The target is a bacterial IS200/IS605 family transposase.

Target sequence: MPRNVYSEINLHLTWHTKHDAPVLVDAIENRTHHYLRHRALQTPGVVVHEVGGTADHVHLAISIPPTVVIGGWIGELKGACSHHINHEICNHRVLGWQDGYGVVSFGTKDLPWVTAYVRNQKRHHAEGQTHDRLERTERSENPTSALDHPNEPS

Starting minibinder sequence: NLSKKDKKIIKNFYKKTKNFQKAAARVDGDSDYEGVEIDDDLTEEEYEENLEAAKKELKKAAKAVIAIKQ

The predicted pose of the binder on its target:
Amino acid sequence: MPRNVYSEINLHLTWHTKHDAPVLVDAIENRTHHYLRHRALQTPGVVVHEVGGTADHVHLAISIPPTVVIGGWIGELKGACSHHINHEICNHRVLGWQDGYGVVSFGTKDLPWVTAYVRNQKRHHAEGQTHDRLERTERSENPTSALDHPNEPS
Amino acid sequence: NLSKKDKKIIKNFYKKTKNFQKAAARVDGDSDYEGVEIDDDLTEEEYEENLEAAKKELKKAAKAVIAIKQ
């Protein structure tokens, strides 16, 4: 970590398996979450607050230094993870990720609840108690409703 | 420790994963995916139905893997 930088950047990350394939189960899920945590920690200055998810997607709550190019970093993490799982853990092509991801920032005062949300993903999805902002991975370009976006400012 | 029964369950999971990935490649139009043939006689709707059927089979197999103790 650079000596002369103070950084307070907290991110919630999420992405899905390709076509929502329900492959993140049991040992595969455990090894996937373990790998994501440890690979993310190899980037100097990254803190991993929690890793969670369900059979078809993952969530991470992290703090990240300002020197990291977020999109490239996520892409490398996703690619390294699926490679590791397929070639070193399963020896089968099991895990593919859907293109894209959700990334949103949050304030440090929100760390406890964001961390708990990530930790309890299976319960939240089973009970239909999800936060839309933290579940979104799609772009908002064109399905902004040709049917219902006469007043969309963007 | 994995029993012979549990090893069969895991093997079936990988089989269903492969079937799912072939069906997904057909939906995506990825004719370069190994072992995939694009059938020009199928509609987009039929490809998507095949993917959903493969997903249901994968879900069953995944549940069986989750049920393996320890």

Nothing here is measured: all structures and outcomes are computed predictions.

## Candidate 1: A62S

A62S, in the binder's second helix, is computed to be favorable. The alanine rests against target V25, whereas serine hydrogen-bonds to the backbone of target P22. The gain probably comes from giving this loop a polar partner while adding little bulk. This candidate becomes the current lead.

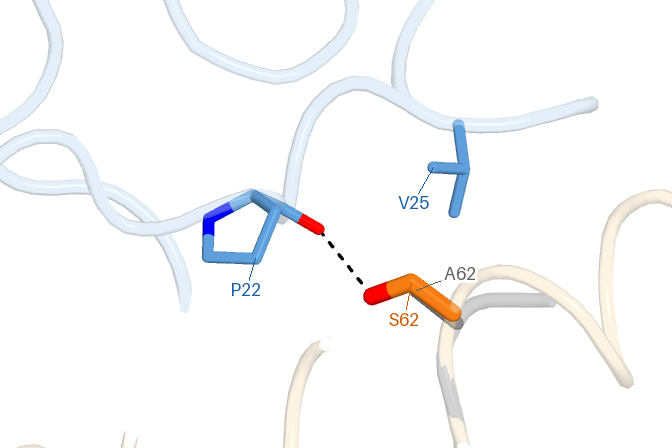
A62S beside target P22 and V25, with the old side chain in gray, the new one in orange and target residues in blue. Only one of the repeated predictions is pictured each time, with dashes for its possible hydrogen bonds; the text goes by what most predictions agree on, which may be fewer bonds.

## Candidate 2: Y14F

With Y14F, in the first helix, predicted affinity holds steady. Both rings lie against target C90, H92 and V94, so the tyrosine hydroxyl appears dispensable. The current lead keeps Y14.

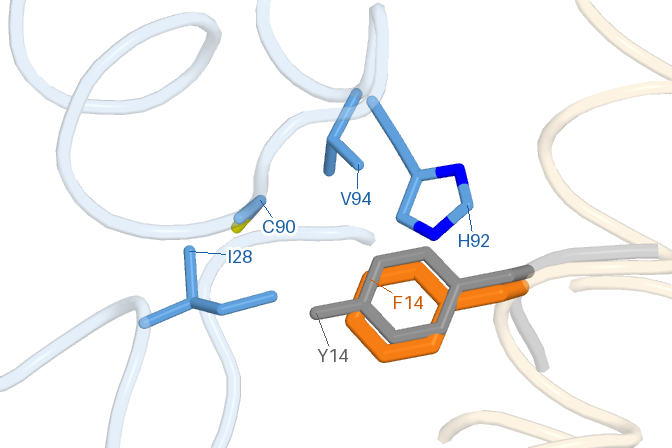
Y14F with target I28, C90, H92 and V94.

## Candidate 3: Y14F and Q21N

Together, Y14F and Q21N are predicted to be harmless. Binder F14 keeps the tyrosine's partners and adds target I28. Farther along helix 1, the shorter amide at position 21 hydrogen-bonds to the backbone of target R93 in place of V94. These arrangements seem about equivalent, and neither edit is kept.

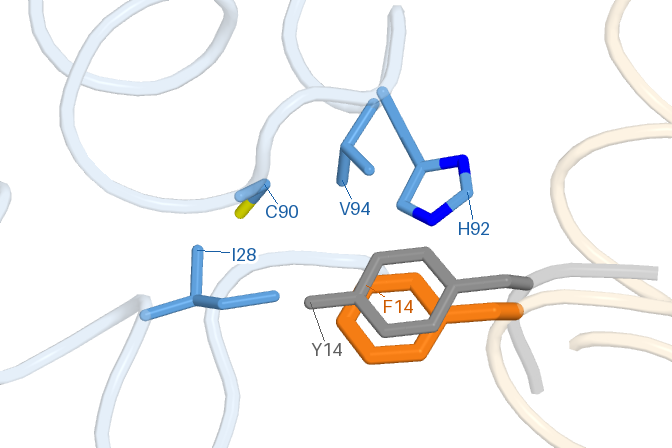
The Y14F edit of this pair, near target I28, C90, H92 and V94.

## Candidate 4: T17F and Y33D

The candidate carrying T17F and Y33D ranks far worse. In the current lead, T17 on helix 1 touches target V94, and loop residue Y33 lies against target R93. The variant cannot be placed reliably on the target, so its contacts are unknown. A phenyl ring may be too large for position 17, but the two edits cannot be separated here. Both are dropped.

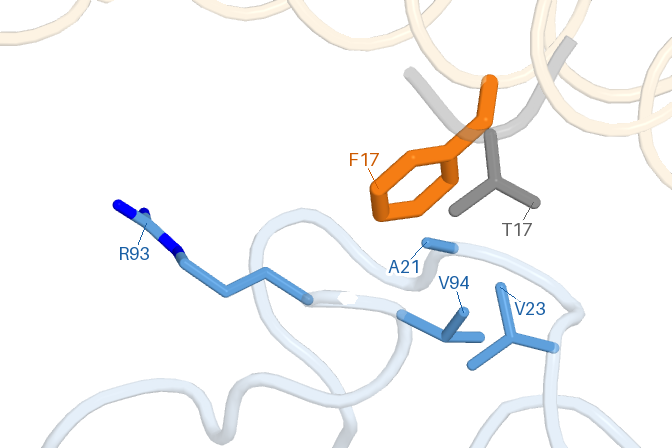
T17F with target A21, V23, R93 and V94.

## Candidate 5: Y33W

Y33W leaves the ranking about where it was. Tryptophan meets target R93 as tyrosine does, and either ring offers arginine a flat surface. Elsewhere, binder Y14 trades contact with target H92 for I28. The larger ring brings no evident advantage, and Y33 stays.

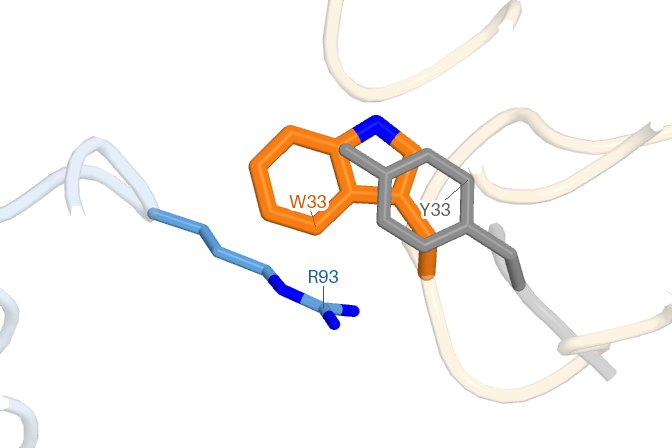
Y33W next to target R93.

## Candidate 6: F13I and T17F

When F13I joins T17F, predicted affinity falls sharply. The current lead's F13, on helix 1, covers a hydrophobic patch formed by target V23, V25 and I28, while its T17 meets target V94. No dependable binding geometry emerges for the variant. T17F is shared with candidate 4, which casts suspicion on it, although removing the ring at position 13 could also be costly. Neither edit is retained.

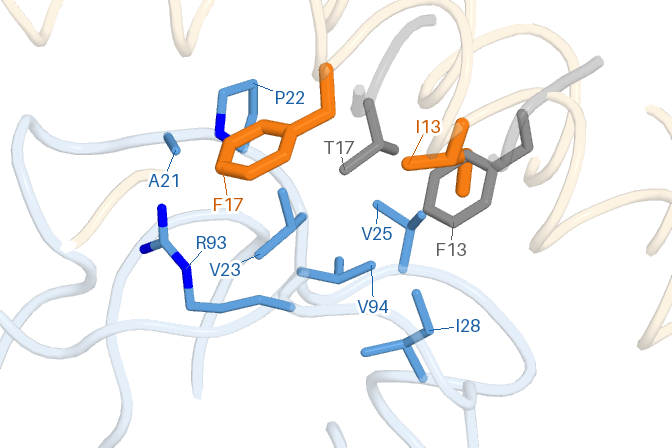
F13I and T17F amid target A21, P22, V23, V25, I28, R93 and V94.

## Candidate 7: D28E and S62A

D28E with S62A is computed to be unfavorable. On helix 1, glutamate preserves the aspartate's salt bridge to target K18 and hydrogen bond to H19. Alanine at binder position 62 gives up the backbone hydrogen bond and only grazes target P22 and V25. Undoing candidate 1 could explain the decline, so D28E is not shown to be harmful itself. The current lead stands.

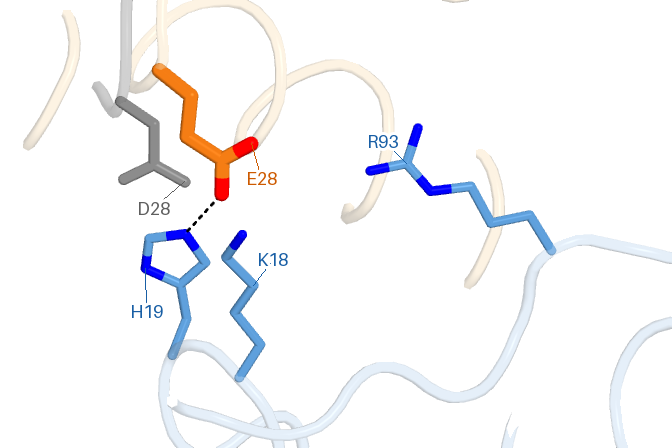
D28E with target K18, H19 and R93.

## Candidate 8: D28Q

D28Q is predicted to be harmful. The neutral amide still touches target H19, but loses both the hydrogen bond to it and the salt bridge to K18. Binder L51 also loses contact with H19, and binder K55 no longer bonds to its backbone. The negative charge may therefore help seat this target loop against both helices. D28 stays.

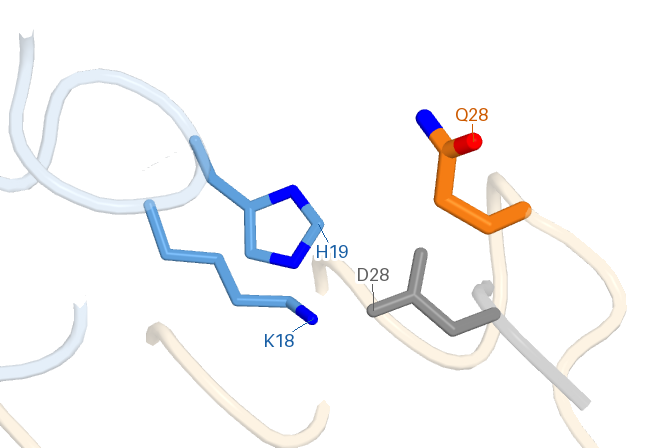
D28Q beside target K18 and H19.

## Candidate 9: K59N

K59N, on helix 2, is computed to be neutral. Lysine and asparagine each just brush target P22, which suggests that the position contributes little. Binder K55 gains contact with target D20 without apparent benefit, and the edit is not kept.

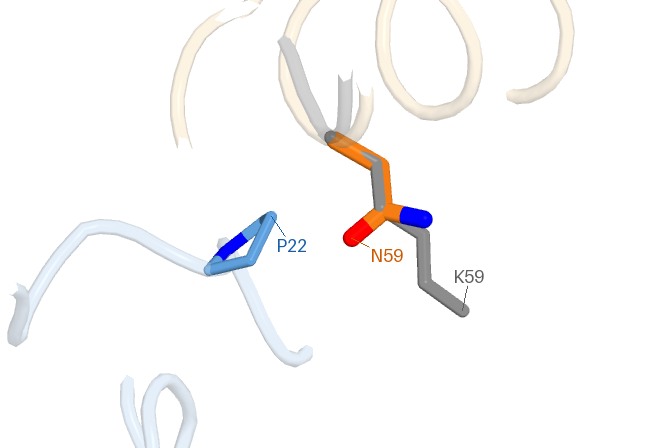
K59N near target P22.

## Candidate 10: L58P

With L58P, predicted affinity falls steeply. The leucine sits against target P22, and the proline variant has no trustworthy placement. Proline lacks the backbone NH that a helix relies on, so it may distort helix 2 as well as remove a hydrophobic contact. The current lead keeps L58.

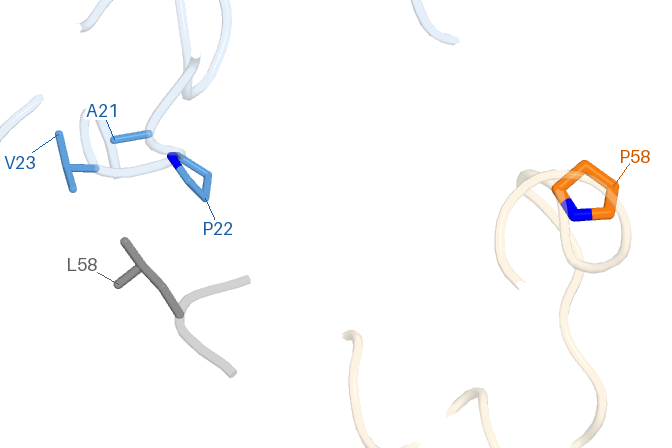
L58P laid onto the current lead's pose, with target A21, P22 and V23.

## Candidate 11: A24Y

A24Y ranks far worse. The alanine's methyl group, on helix 1, lies directly against target H19, and there is probably too little room for a phenol ring. The variant's modelled complex is too uncertain to confirm a clash. The edit is discarded.

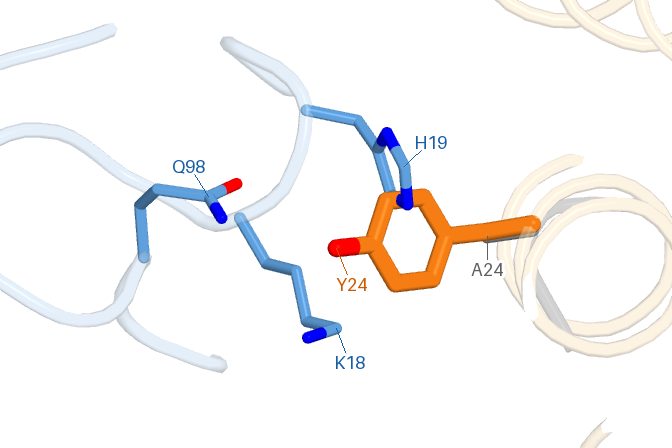
A24Y superimposed on the current lead's pose, with target K18, H19 and Q98.

## Candidate 12: F13N and F20V

Combining F13N and F20V is predicted to be very harmful. In the current lead, F13 contacts target V23, V25 and I28, and F20 contacts target H19 and A21. The variant finds no convincing fit. Replacing these helix 1 rings with a polar amide and a smaller branched group likely removes too much nonpolar surface, though each edit's share is unknown. Both phenylalanines stay.

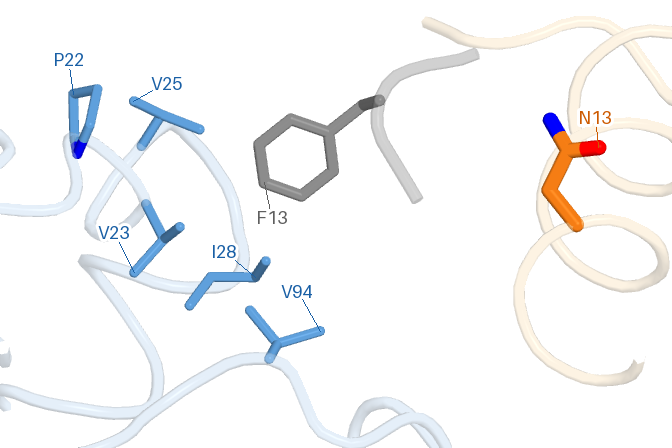
F13N laid onto the current lead's pose, with target P22, V23, V25, I28 and V94.

## Candidate 13: T17S and F20R

T17S plus F20R is computed to be strongly unfavorable. Serine removes a methyl group from the residue facing target V94, and arginine puts a positive charge where a ring met target H19 and A21. Either could weaken the packing, but the variant's position is too doubtful to supply new contacts. Neither edit goes forward.

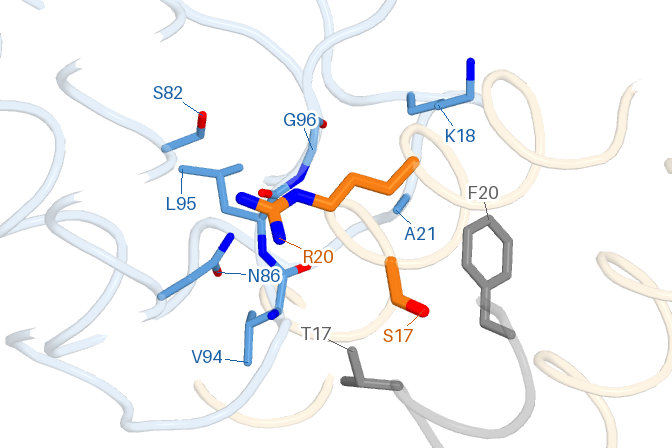
T17S and F20R overlaid on the current lead's pose, with target K18, A21, S82, N86, V94, L95 and G96.

## Candidate 14: T17V and Q21N

With T17V and Q21N, predicted affinity rises. Valine keeps the contact with target V94 and resembles threonine in shape, with a methyl in place of the hydroxyl. The hydrogen bond from binder position 21 moves from the backbone of target V94 to that of R93, and binder S62 gains contact with target V25.

Q21N made no evident difference in candidate 3, so a better hydrophobic match at position 17 is a plausible cause. T17V is not tested alone, however, and the credit belongs to the pair. Both edits join A62S in the current lead.

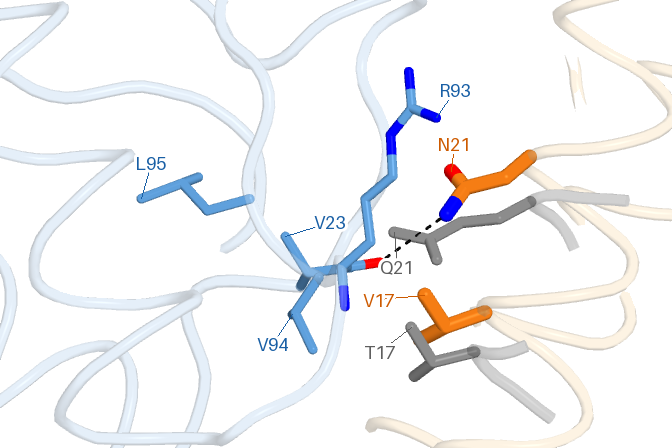
T17V and Q21N with target V23, R93, V94 and L95.

## Candidate 15: Y33E

Y33E is predicted to be harmless. A salt bridge to target R93 replaces the ring's contact with the same residue. The charge pair may simply offset the lost packing and the cost of shedding water. The current lead retains Y33.

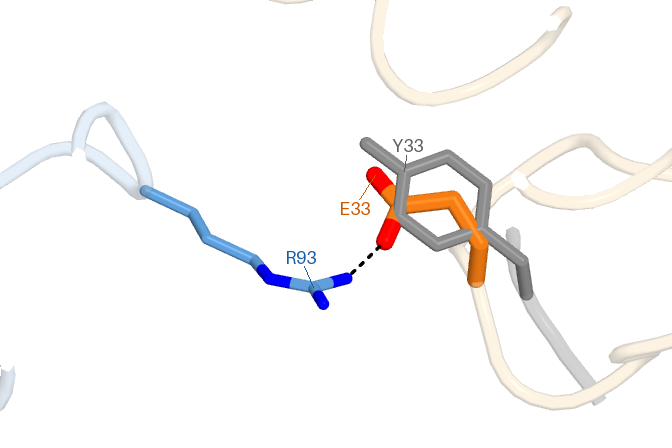
Y33E beside target R93.

## Candidate 16: Y14F and A24V

The pairing of Y14F and A24V ranks worse. Binder F14 holds on to target H92 and V94 but loses C90, while binder V24 reaches target K18 as well as H19. Binder F20 and S62 lose target H19 and V25, respectively, and binder K55 picks up target D20. Since Y14F was neutral in an earlier lead, crowding at position 24 is the likelier cause, in keeping with A24Y. Both edits are dropped.

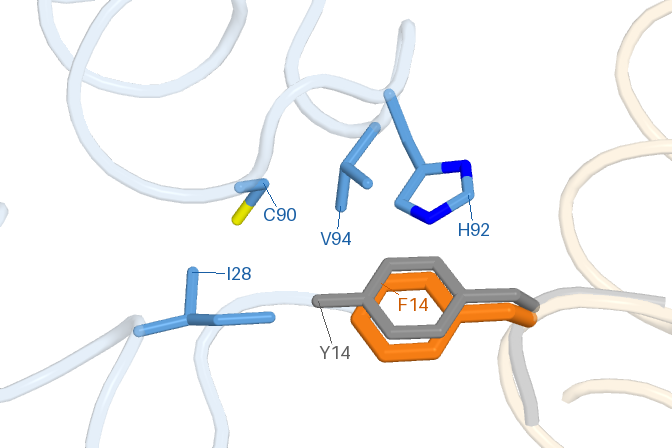
The Y14F edit with target I28, C90, H92 and V94.

## Candidate 17: L58R and K59L

L58R and K59L together make predicted affinity fall a long way. The current lead's L58 rests on target P22, which its K59 only skims, and the variant yields no reliable complex. Given the tolerance of K59N, exchanging nonpolar L58 for a long charged side chain is the stronger suspect, though it is not isolated. The current lead is unchanged.

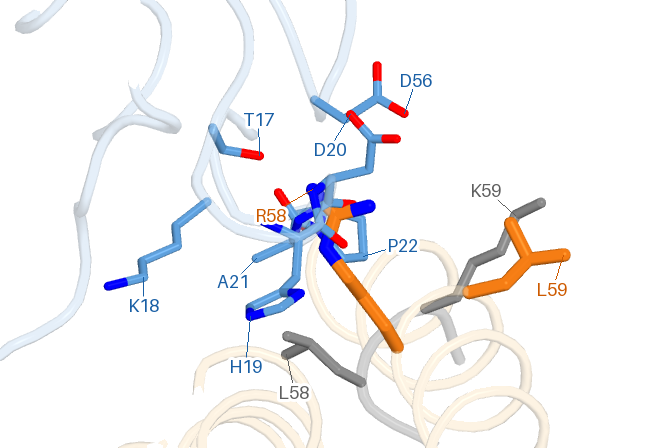
L58R and K59L laid onto the current lead's pose, with target T17, K18, H19, D20, A21, P22 and D56.

## Candidate 18: V65F

V65F, late in helix 2, is computed to be unfavorable. Valine touches target D26, whereas phenylalanine contacts target V25, and binder S62 loses its own contact with V25. The ring may be disturbing a fit that smaller residues already provide. V65 stays.

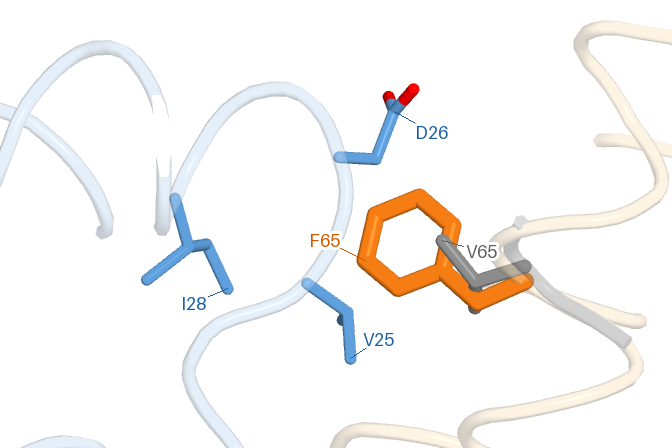
V65F with target V25, D26 and I28.

## Candidate 19: E44Q and K69H

E44Q and K69H, both on helix 2, leave predicted affinity essentially unchanged. Position 44 makes no consistent contact with the target in either form. Histidine at 69 adds a hydrogen bond to target D26 where lysine had no stable partner, but a bond so near the chain's end may be too exposed to add much. Neither edit is kept.

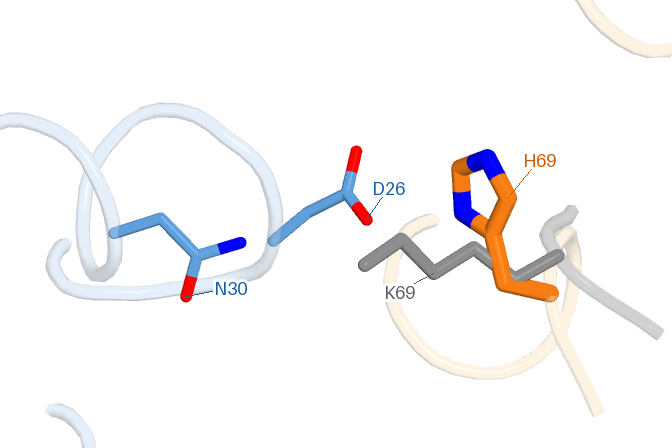
K69H near target D26 and N30.

## Final design

Candidate 14 is the best overall. It carries T17V, Q21N and A62S, ranks far better than the starting design, and has a confidently predicted interface.

Final sequence: NLSKKDKKIIKNFYKKVKNFNKAAARVDGDSDYEGVEIDDDLTEEEYEENLEAAKKELKKASKAVIAIKQ

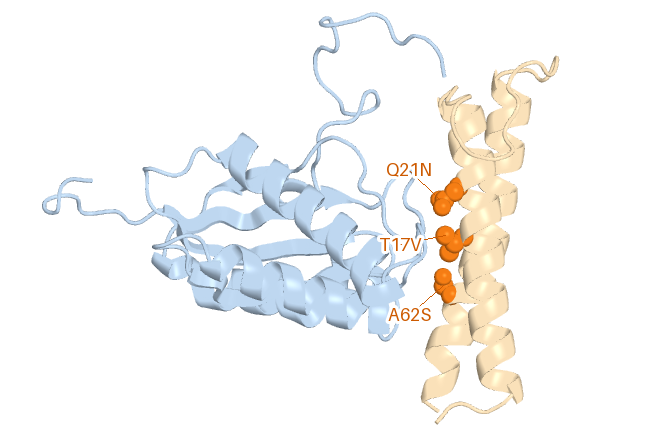
The whole final complex, with the target in pale blue, the binder in pale orange and side chains that differ from the start as orange spheres.

## What the predictions favor

The predictions favor nonpolar coverage of the target's loops around H19 to V25 and H92 to V94. On binder helix 1, that means aromatic F13 against target V23, V25 and I28, aromatic F20 against target H19 and A21, and tyrosine or phenylalanine at 14 against target C90, H92 and V94. Compact residues complete this face, with valine at 17 meeting target V94 and alanine at 24 meeting target H19. On helix 2, L58 covers target P22, and valine is preferred to phenylalanine at 65. The evidence for positions 13, 17 and 20 comes only from paired edits.

The favored polar groups are an acid at binder position 28 for target K18 and H19, serine at 62 for the target P22 backbone, and an amide at 21 for the backbone of target R93 or V94. Binder position 33 accepts an aromatic ring or glutamate opposite target R93. Binder L51, K55 and I66 also make contacts, but their preferences are untested.

The predictions argue against bulk at binder positions 24 and 65, neutralizing D28, and proline at 58. Less directly, they discourage phenylalanine at 17, arginine at 20 or 58, and loss of the rings at 13 and 20. An added salt bridge or hydrogen bond does not by itself ensure higher predicted affinity.